Target, a DUF2262 domain-containing protein from an unclassified Nostoc: MSTNDNDKVKSALDRANSVIRELKHYDKTAKKYAVEQLLKLKNETWLDEGETLTSEEFKNRMTLEGLVFFPDGEAEFYYNDGNLFFGHCILIKMDKHNCFVDASIRG

Starting minibinder: QPRSFRLRLGEGAVVFRQAGDTLEAMVVFPDPEEGLRIPYDNRRRRPVSDEERYEELRALAEEFAALVESQ

Here is the predicted structure of the unmutated complex.
Amino acid sequence: MSTNDNDKVKSALDRANSVIRELKHYDKTAKKYAVEQLLKLKNETWLDEGETLTSEEFKNRMTLEGLVFFPDGEAEFYYNDGNLFFGHCILIKMDKHNCFVDASIRG
Amino acid sequence: QPRSFRLRLGEGAVVFRQAGDTLEAMVVFPDPEEGLRIPYDNRRRRPVSDEERYEELRALAEEFAALVESQ
């Protein structure tokens, strides 16, 4: 492994430990962001009339399954969707400034 | 066993993930020949609550960082 690869690994690991030490906060914030971005879509497009989810029900179905940390400081949060989207994964992207900036459904 | 999620491997990355009944940590590089996977199972098969998941991931991240630094 080259010295440059070691520096990238250490950078990503430093980032990971920083985020994971406050993971309760970031998990809560990521779920809130997911609700803001995806709840309306779920209620309008994926459910029959008269079947709606509250913000809390949406968040309670999300289970953190994975974290990816890049050397440049970007991170990805992967969630099991609890069948909100028929077994698809919910991906929430965090930028290097700790702001959540994208929410998508991956399958 | 179905895959729990897909990773986009455009760059090197550090990954923490739920793999069946275990939590894993690994390093992935963009060059497959230089790719390094240091699999590291957690101490428990599956966290029961969010709080347990946070603690297990914190412990895993600290132990993985120490392992990588010992290389």

All structures here are computed, and every binding outcome is a prediction drawn from them, not a measurement.

## Variant 1: Q18L

Taken on its own, Q18L is predicted to disfavor binding. Binder Gln18, in the first strand, lies against target Glu65 and shares a backbone hydrogen bond with it. Leucine keeps both contacts and also reaches target Gly66. Elsewhere the binder helix gains hydrogen bonds to target Asn17, but loses its salt bridge to Lys31 and its packing on Leu23. A polar side chain may simply be the better neighbor for a glutamate. The starting sequence remains the working design.

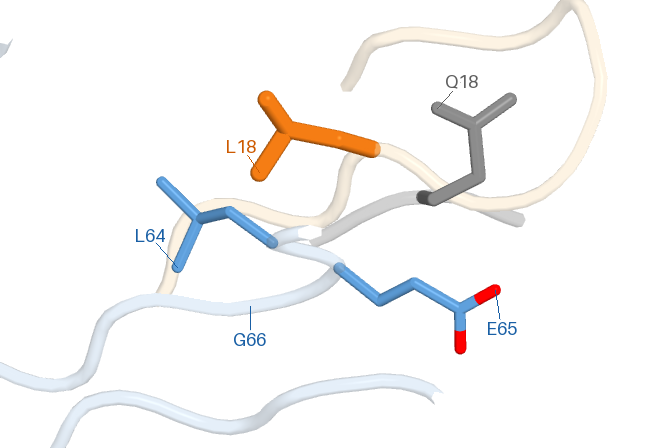
Q18L beside target Leu64, Glu65 and Gly66, with the old side chain in gray, the new one in orange and target residues in blue. The close-ups each come from a single predicted structure, whose polar contacts are dashed; a bond that most other predictions lack is treated as absent in the text.

## Variant 2: Q18G and R53I

With Q18G and R53I, the predicted interaction with the target suffers badly. Glycine removes the side chain that lay against target Glu65, while isoleucine replaces a helix arginine that only grazed target Thr63 and Leu64. No reliable binding arrangement emerges. Glycine could loosen the pairing strand, and β-branched isoleucine could unsettle the helix, but the two effects cannot be separated.

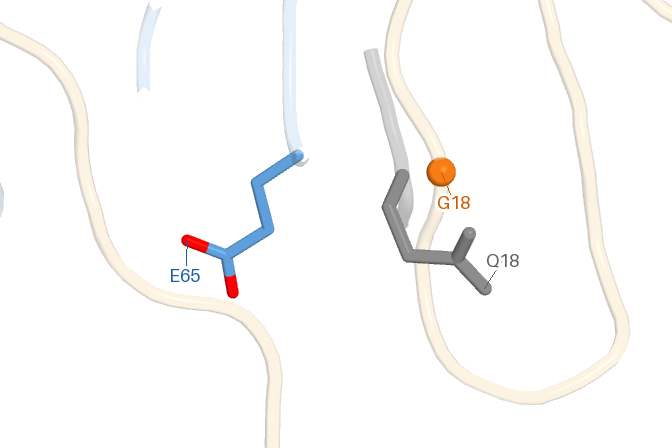
Q18G next to target Glu65.

## Variant 3: F5A and Y54E

If F5A and Y54E go ahead, the working design is expected to remain by far the better binder. Binder Phe5, in a loop, rests on target Gly66 and Tyr78. Binder Tyr54, in the helix, covers target Leu23, Lys24 and Asp27 and hydrogen bonds to that aspartate. The variant has no dependable placement on the target. Losing either ring could be responsible, as could bringing a negative charge toward Asp27.

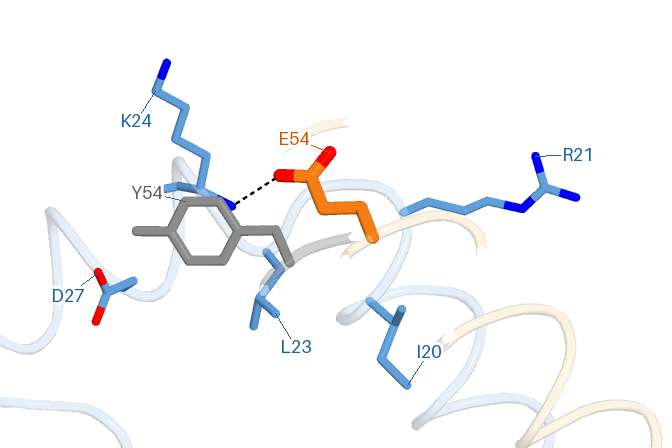
Y54E among target Ile20, Arg21, Leu23, Lys24 and Asp27.

## Variant 4: L57V

The binder carrying L57V falls far short of the working design in predicted binding. Binder Leu57 extends from the helix to target Leu23, and with valine the complex can no longer be modelled with confidence. Valine is shorter and, being branched near the backbone, less comfortable in a helix, so it may both miss Leu23 and weaken its own support.

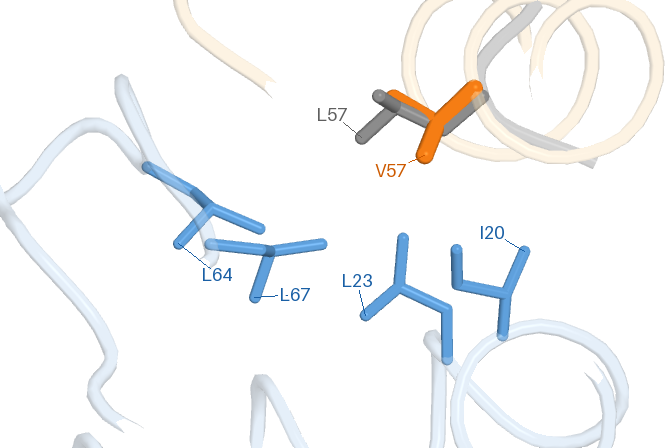
L57V near target Ile20, Leu23, Leu64 and Leu67.

## Variant 5: F5V and V14E

Relative to the working design, F5V and V14E make a much poorer predicted binder, with no trustworthy docking position. Binder Val14 sits in the first strand, with its side chain against target Ala12 and Leu13 and its backbone bonded to Phe69. Burying a carboxylate there is probably costly, although the simultaneous loss of the binder's Phe5 ring from target Gly66 and Tyr78 may contribute.

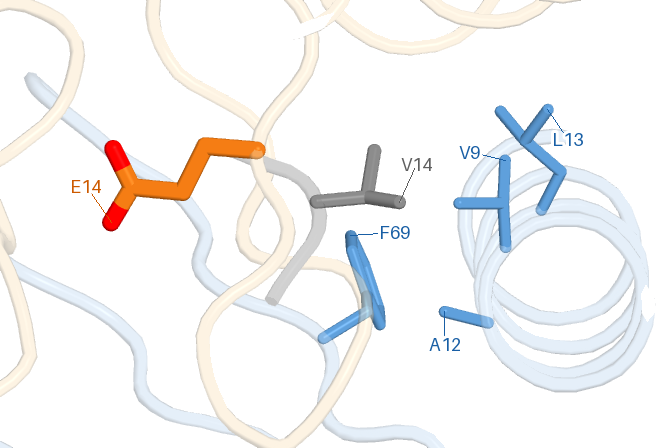
V14E, with the variant laid onto the earlier design's pose, near target Val9, Ala12, Leu13 and Phe69.

## Variant 6: F16M

Carrying F16M, the binder is predicted to bind far worse than the working design. Binder Phe16 pairs its backbone with target Leu67 and sets its ring against Ala16, Ile20 and Phe69, where the target's helix meets its sheet. With methionine the model finds no convincing complex. A slim, flexible chain presumably fills this hydrophobic space less well than a broad ring.

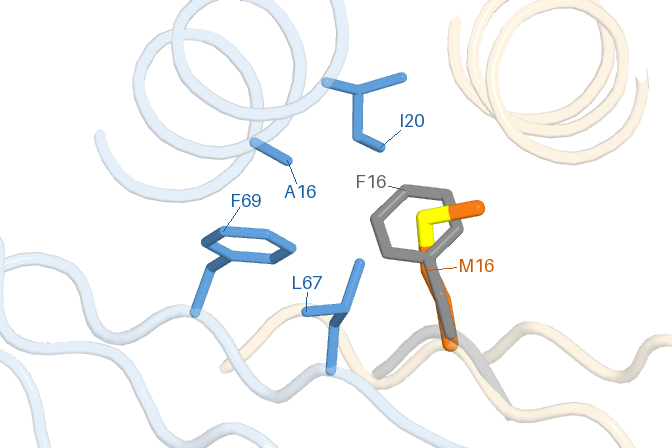
F16M with target Ala16, Ile20, Leu67 and Phe69.

## Variant 7: A65M

By itself, A65M appears strongly to disfavor predicted binding. Binder Ala65, in the helix, makes only glancing contact with target Leu13 and Asn17, and the methionine variant's placement is uncertain. Methionine offers little to the polar Asn17 and nearby Asp14 of the target, but the contacts do not explain so large a drop.

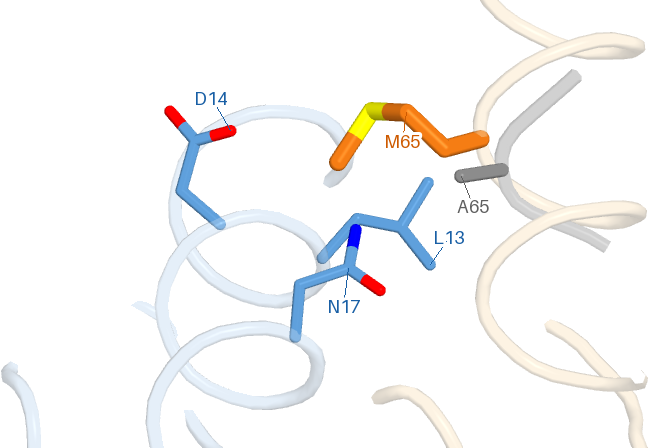
A65M facing target Leu13, Asp14 and Asn17.

## Variant 8: R6P and A65R

When R6P and A65R are combined, the modelled interaction benefits. Binder Arg6 hardly reached target Tyr78, whereas Pro6 rests against it and adds a backbone hydrogen bond. Binder Arg65 lies along target Asn17 and forms a salt bridge with Asp14, and binder Arg3 gains another with target Glu65.

Position 65 evidently can hold a long side chain, and a positive tip may suit this polar patch where methionine did not. Proline may also steady its loop, so neither mutation can take sole credit. Both enter the working design.

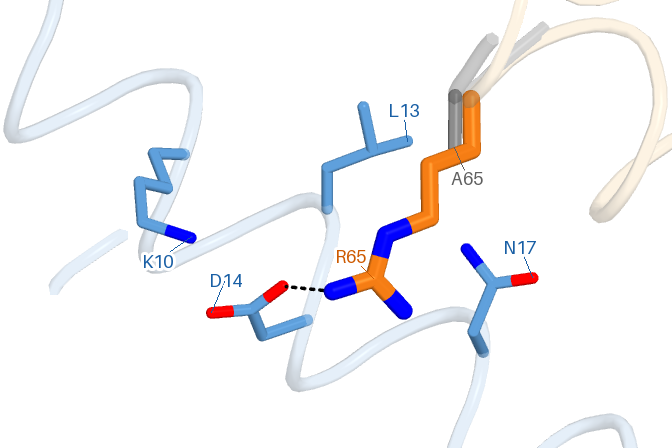
A65R with target Lys10, Leu13, Asp14 and Asn17.

## Variant 9: G12P

With G12P added, the working design is predicted to be outperformed. Binder Gly12, in the loop before the first strand, only skims target Phe70 and Pro71. Proline nestles against target Lys8, Val9 and Pro71, likely supplying nonpolar surface while stiffening the entry to the strand.

Elsewhere, binder Ala61 and Glu62 gain backbone hydrogen bonds to target Asn17, Tyr40 takes over from Leu36 against target Met1, and Glu51 stops packing on target Lys24. G12P is carried forward with R6P and A65R.

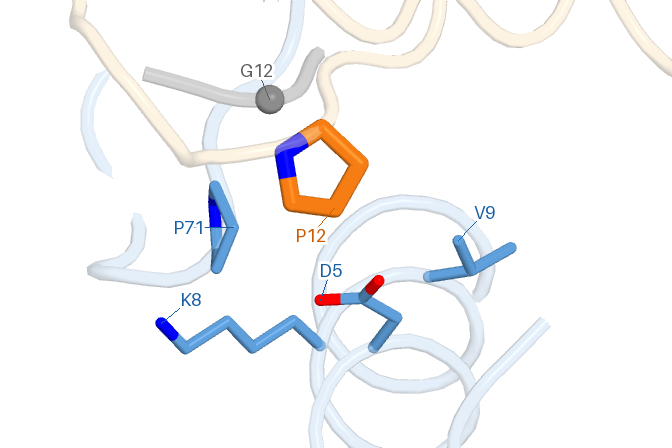
G12P beside target Asp5, Lys8, Val9 and Pro71.

## Variant 10: V27T and R53D

The binder with V27T and R53D underperforms the working design in predicted binding. In the second strand, binder Val27 packed on target Val9, which the more polar threonine scarcely meets. The binder also shifts: its Asp53 now contacts target Leu13 and forms a salt bridge with Lys10, while its Asp50 trades target Lys31 for Lys10. These charge pairs belong to a different arrangement, and apparently do not repay what is lost. Neither mutation is kept.

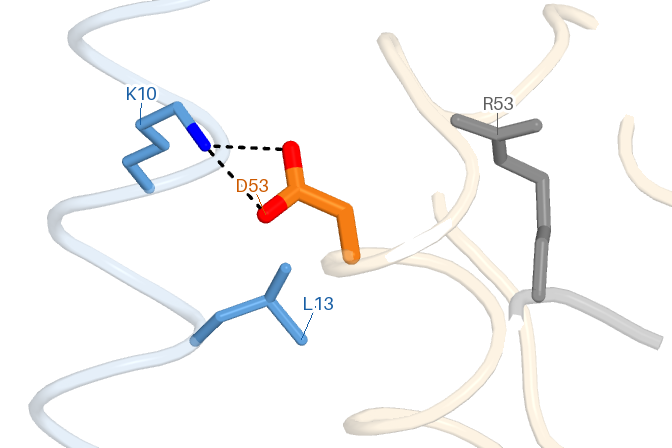
R53D near target Lys10 and Leu13, with the old binder laid onto the new pose.

## Variant 11: V14I and E62Q

Compared with the working design, V14I and E62Q give a poorer binder in the model. Binder Ile14 keeps the backbone bond to target Phe69 and touches Ala12, but lacks valine's contact with Leu13. In the helix, Gln62 has no lasting target contact. The backbone bonds from binder positions 61 and 62 to target Asn17 disappear, as does the salt bridge from binder Glu69 to target Lys10. Either mutation might have disturbed the helix's seating.

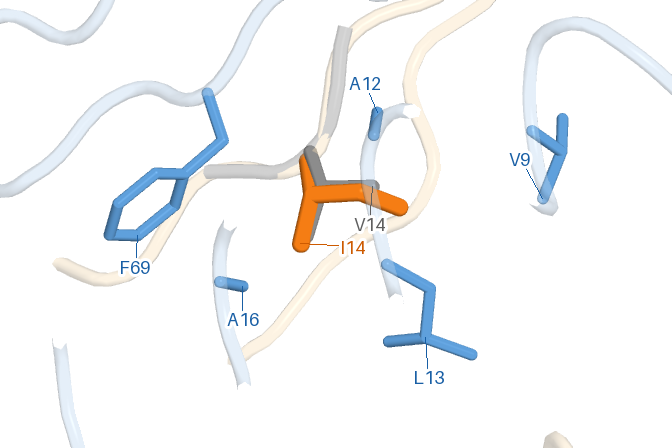
V14I with target Val9, Ala12, Leu13, Ala16 and Phe69.

## Variant 12: Y40R and D50V

Bearing Y40R and D50V, the binder is expected to bind much worse than the working design. Binder Tyr40, in the fourth strand, lay on target Met1. Binder Asp50, in the helix, formed a salt bridge with target Lys31 while sitting near the like-charged Asp27. Neither replacement holds a steady contact. The binder shifts, with its Glu51 losing target Lys24 and its Tyr54 leaving Leu23 and Lys24. Any relief of repulsion seems outweighed by these losses.

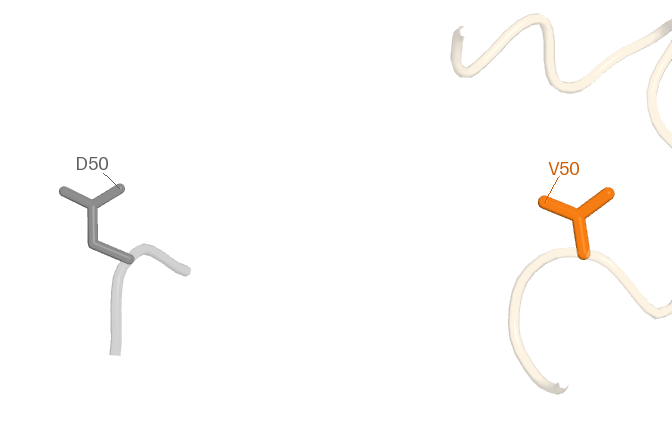
D50V, with the old binder laid onto the new pose and no target residue close enough to draw.

## Variant 13: V14M

Considered alone, V14M is computed to disfavor binding. Binder Met14 retains valine's backbone bond and its contacts with target Ala12 and Leu13, and extends to Ala16 and Phe69. Farther away, binder Asp50 loses its salt bridge to target Lys31. The richer local packing does not explain the decline; compact valine may fit with less strain or hold the strand better.

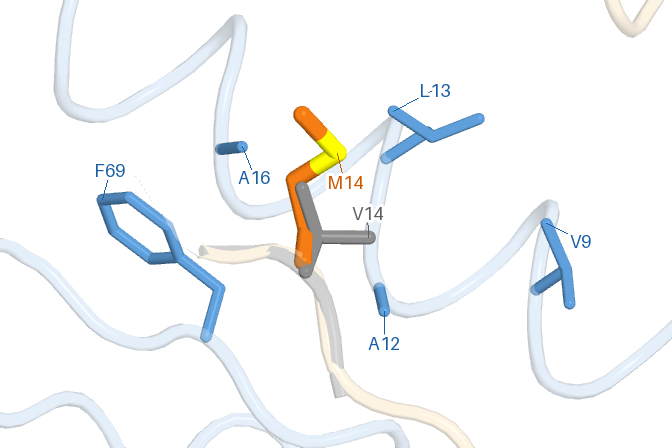
V14M with target Val9, Ala12, Leu13, Ala16 and Phe69.

## Variant 14: F16L

The predicted interaction between the target and the F16L variant suffers severely. Binder Leu16 still pairs with target Leu67 and touches Phe69, but no longer reaches Ala16 or Ile20 on the target helix. Binder Arg58 picks up contact with Ile20, while Ala61 loses its bond to target Asn17. Hydrophobicity alone seems insufficient here without the ring's reach.

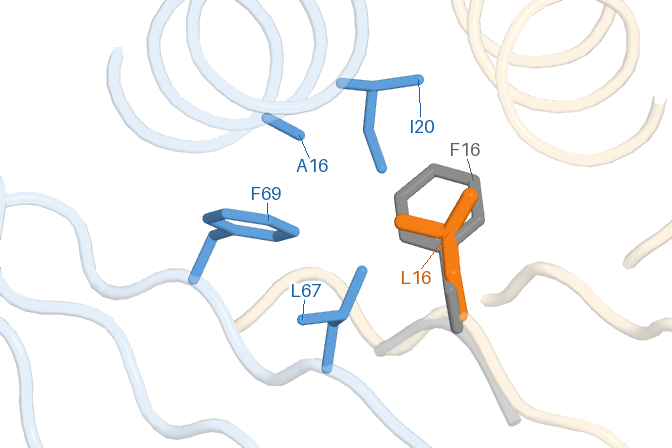
F16L with target Ala16, Ile20, Leu67 and Phe69.

## Variant 15: F16M

If F16M is made again, now alongside R6P, G12P and A65R, the working design is still the better predicted binder. The drop is less severe than before, and this time the complex can be examined. Binder Met16 keeps the backbone bond to target Leu67 and reaches Ile20, but misses Ala16 and Phe69. The binder helix gains a bond to the backbone of target Arg21, yet loses its backbone bonds to Asn17 and its salt bridge to Lys10. Leucine and methionine each seem to cover only part of what phenylalanine spans.

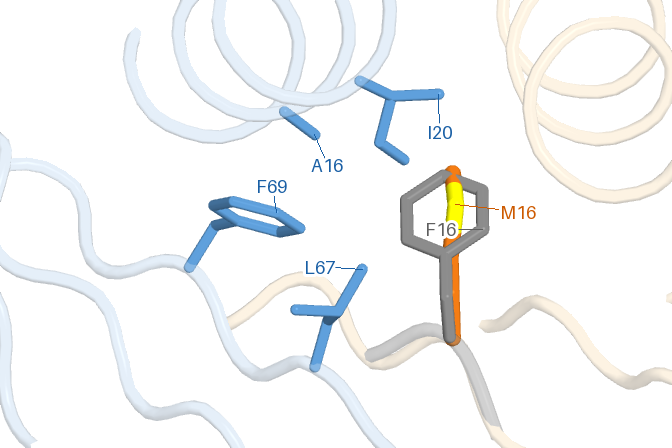
F16M in the updated binder, with target Ala16, Ile20, Leu67 and Phe69.

## Variant 16: Q18S and V68P

This binder, carrying Q18S and V68P, trails the working design by a wide margin in predicted binding. Binder Ser18 preserves the backbone bond to target Glu65. Binder Val68, late in the helix, packed on target Leu13, and proline there has no stable contact. The neighboring salt bridges, binder Arg65 to target Asp14 and binder Glu69 to target Lys10, also vanish. New contacts from the binder's N-terminal loop do not compensate. Proline probably distorts the helix end, though a cost from serine cannot be excluded.

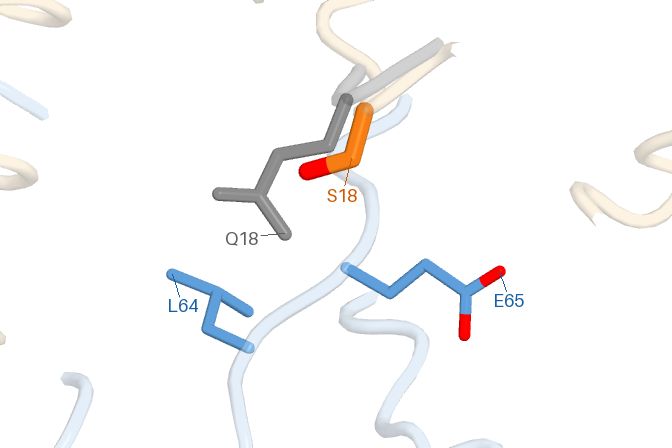
Q18S beside target Leu64 and Glu65.

## Variant 17: E51M and L57I

Against the working design, E51M and L57I make the binder a poorer predicted partner. Both lie in its helix. Met51 cannot replace glutamate's salt bridge to target Lys24, and the binder shifts so that Ile57 meets target Leu13 instead of Leu23. Binder Phe16 also leaves target Ala16. The result echoes L57V in suggesting that β-branching suits position 57 poorly, but the lost charge pair may matter as much.

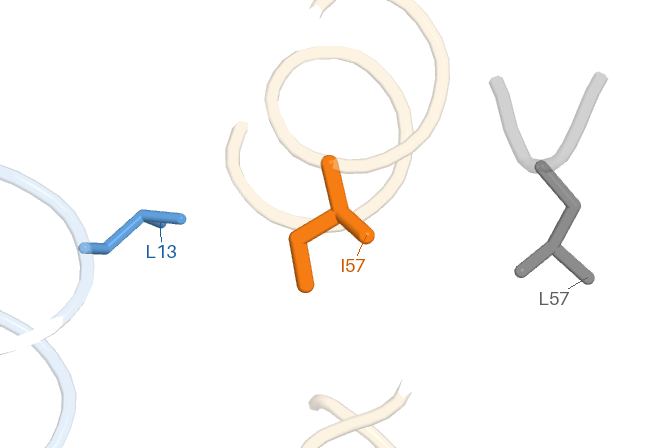
L57I near target Leu13, with the old binder laid onto the new pose.

## Variant 18: P12Y

Carrying P12Y, the binder is modelled to bind worse than the working design. Binder Tyr12 keeps proline's contacts with target Lys8, Val9 and Pro71, and adds packing and a hydrogen bond to Asp5. However, binder Phe29 loses Asp5, Tyr40 loses target Met1, and Ala61 loses its bond to target Asn17. The large ring may displace its neighbors while giving up proline's backbone restraint. Proline stays.

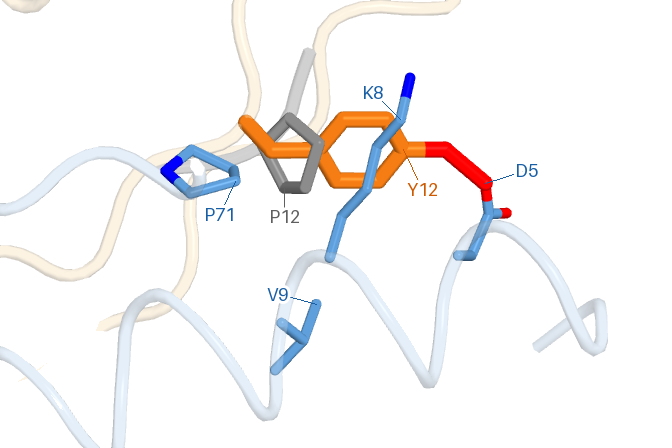
P12Y beside target Asp5, Lys8, Val9 and Pro71.

## What the predictions favor for this target

The best design is variant 9, which carries R6P, G12P and A65R. It is predicted to bind far better than the starting sequence, through a confidently modelled interface.

Final sequence: QPRSFPLRLGEPAVVFRQAGDTLEAMVVFPDPEEGLRIPYDNRRRRPVSDEERYEELRALAEEFRALVESQ

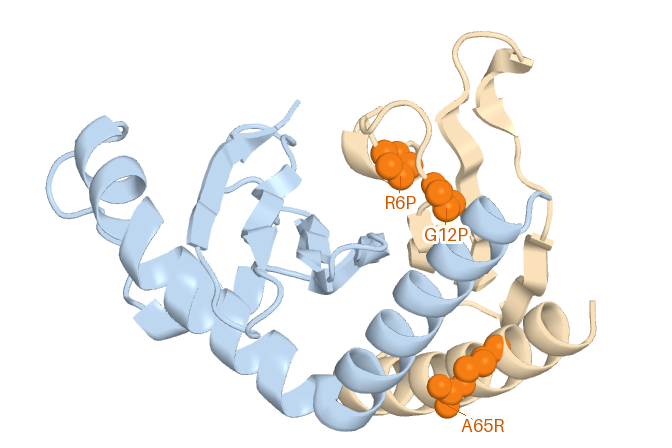
The final complex, with the target in pale blue, the binder in pale orange and side chains that differ from the start as orange spheres.

The predictions favor a binder strand that pairs through positions 14, 16 and 18 with the backbone of target Phe69, Leu67 and Glu65. Along it, they prefer compact valine at 14, a phenylalanine ring at 16 spanning the target's helix and sheet, and glutamine at 18. Proline at 12, against target Lys8, Val9 and Pro71, is the only single mutation to improve predicted binding. Binder Val27, Phe29 and Tyr40 extend the nonpolar cover over the target's N-terminal region.

The binder helix appears to need Tyr54 and Leu57 against target Leu23, and Phe64 and Val68 against target Leu13. Around these sit complementary charges: binder Asp50, Glu51, Arg65 and Glu69 meet target Lys31, Lys24, Asp14 and Lys10, respectively. Arg65 is supported only together with Pro6, and most other helix preferences come from paired mutations or contacts alone.

The predictions discourage replacing the ring at 16 with an aliphatic chain, enlarging or charging position 14, and placing methionine at 65, β-branched residues at 57 or proline within the helix. Extra contacts are worth little in these models when they shift the binder or cost it established packing and salt bridges.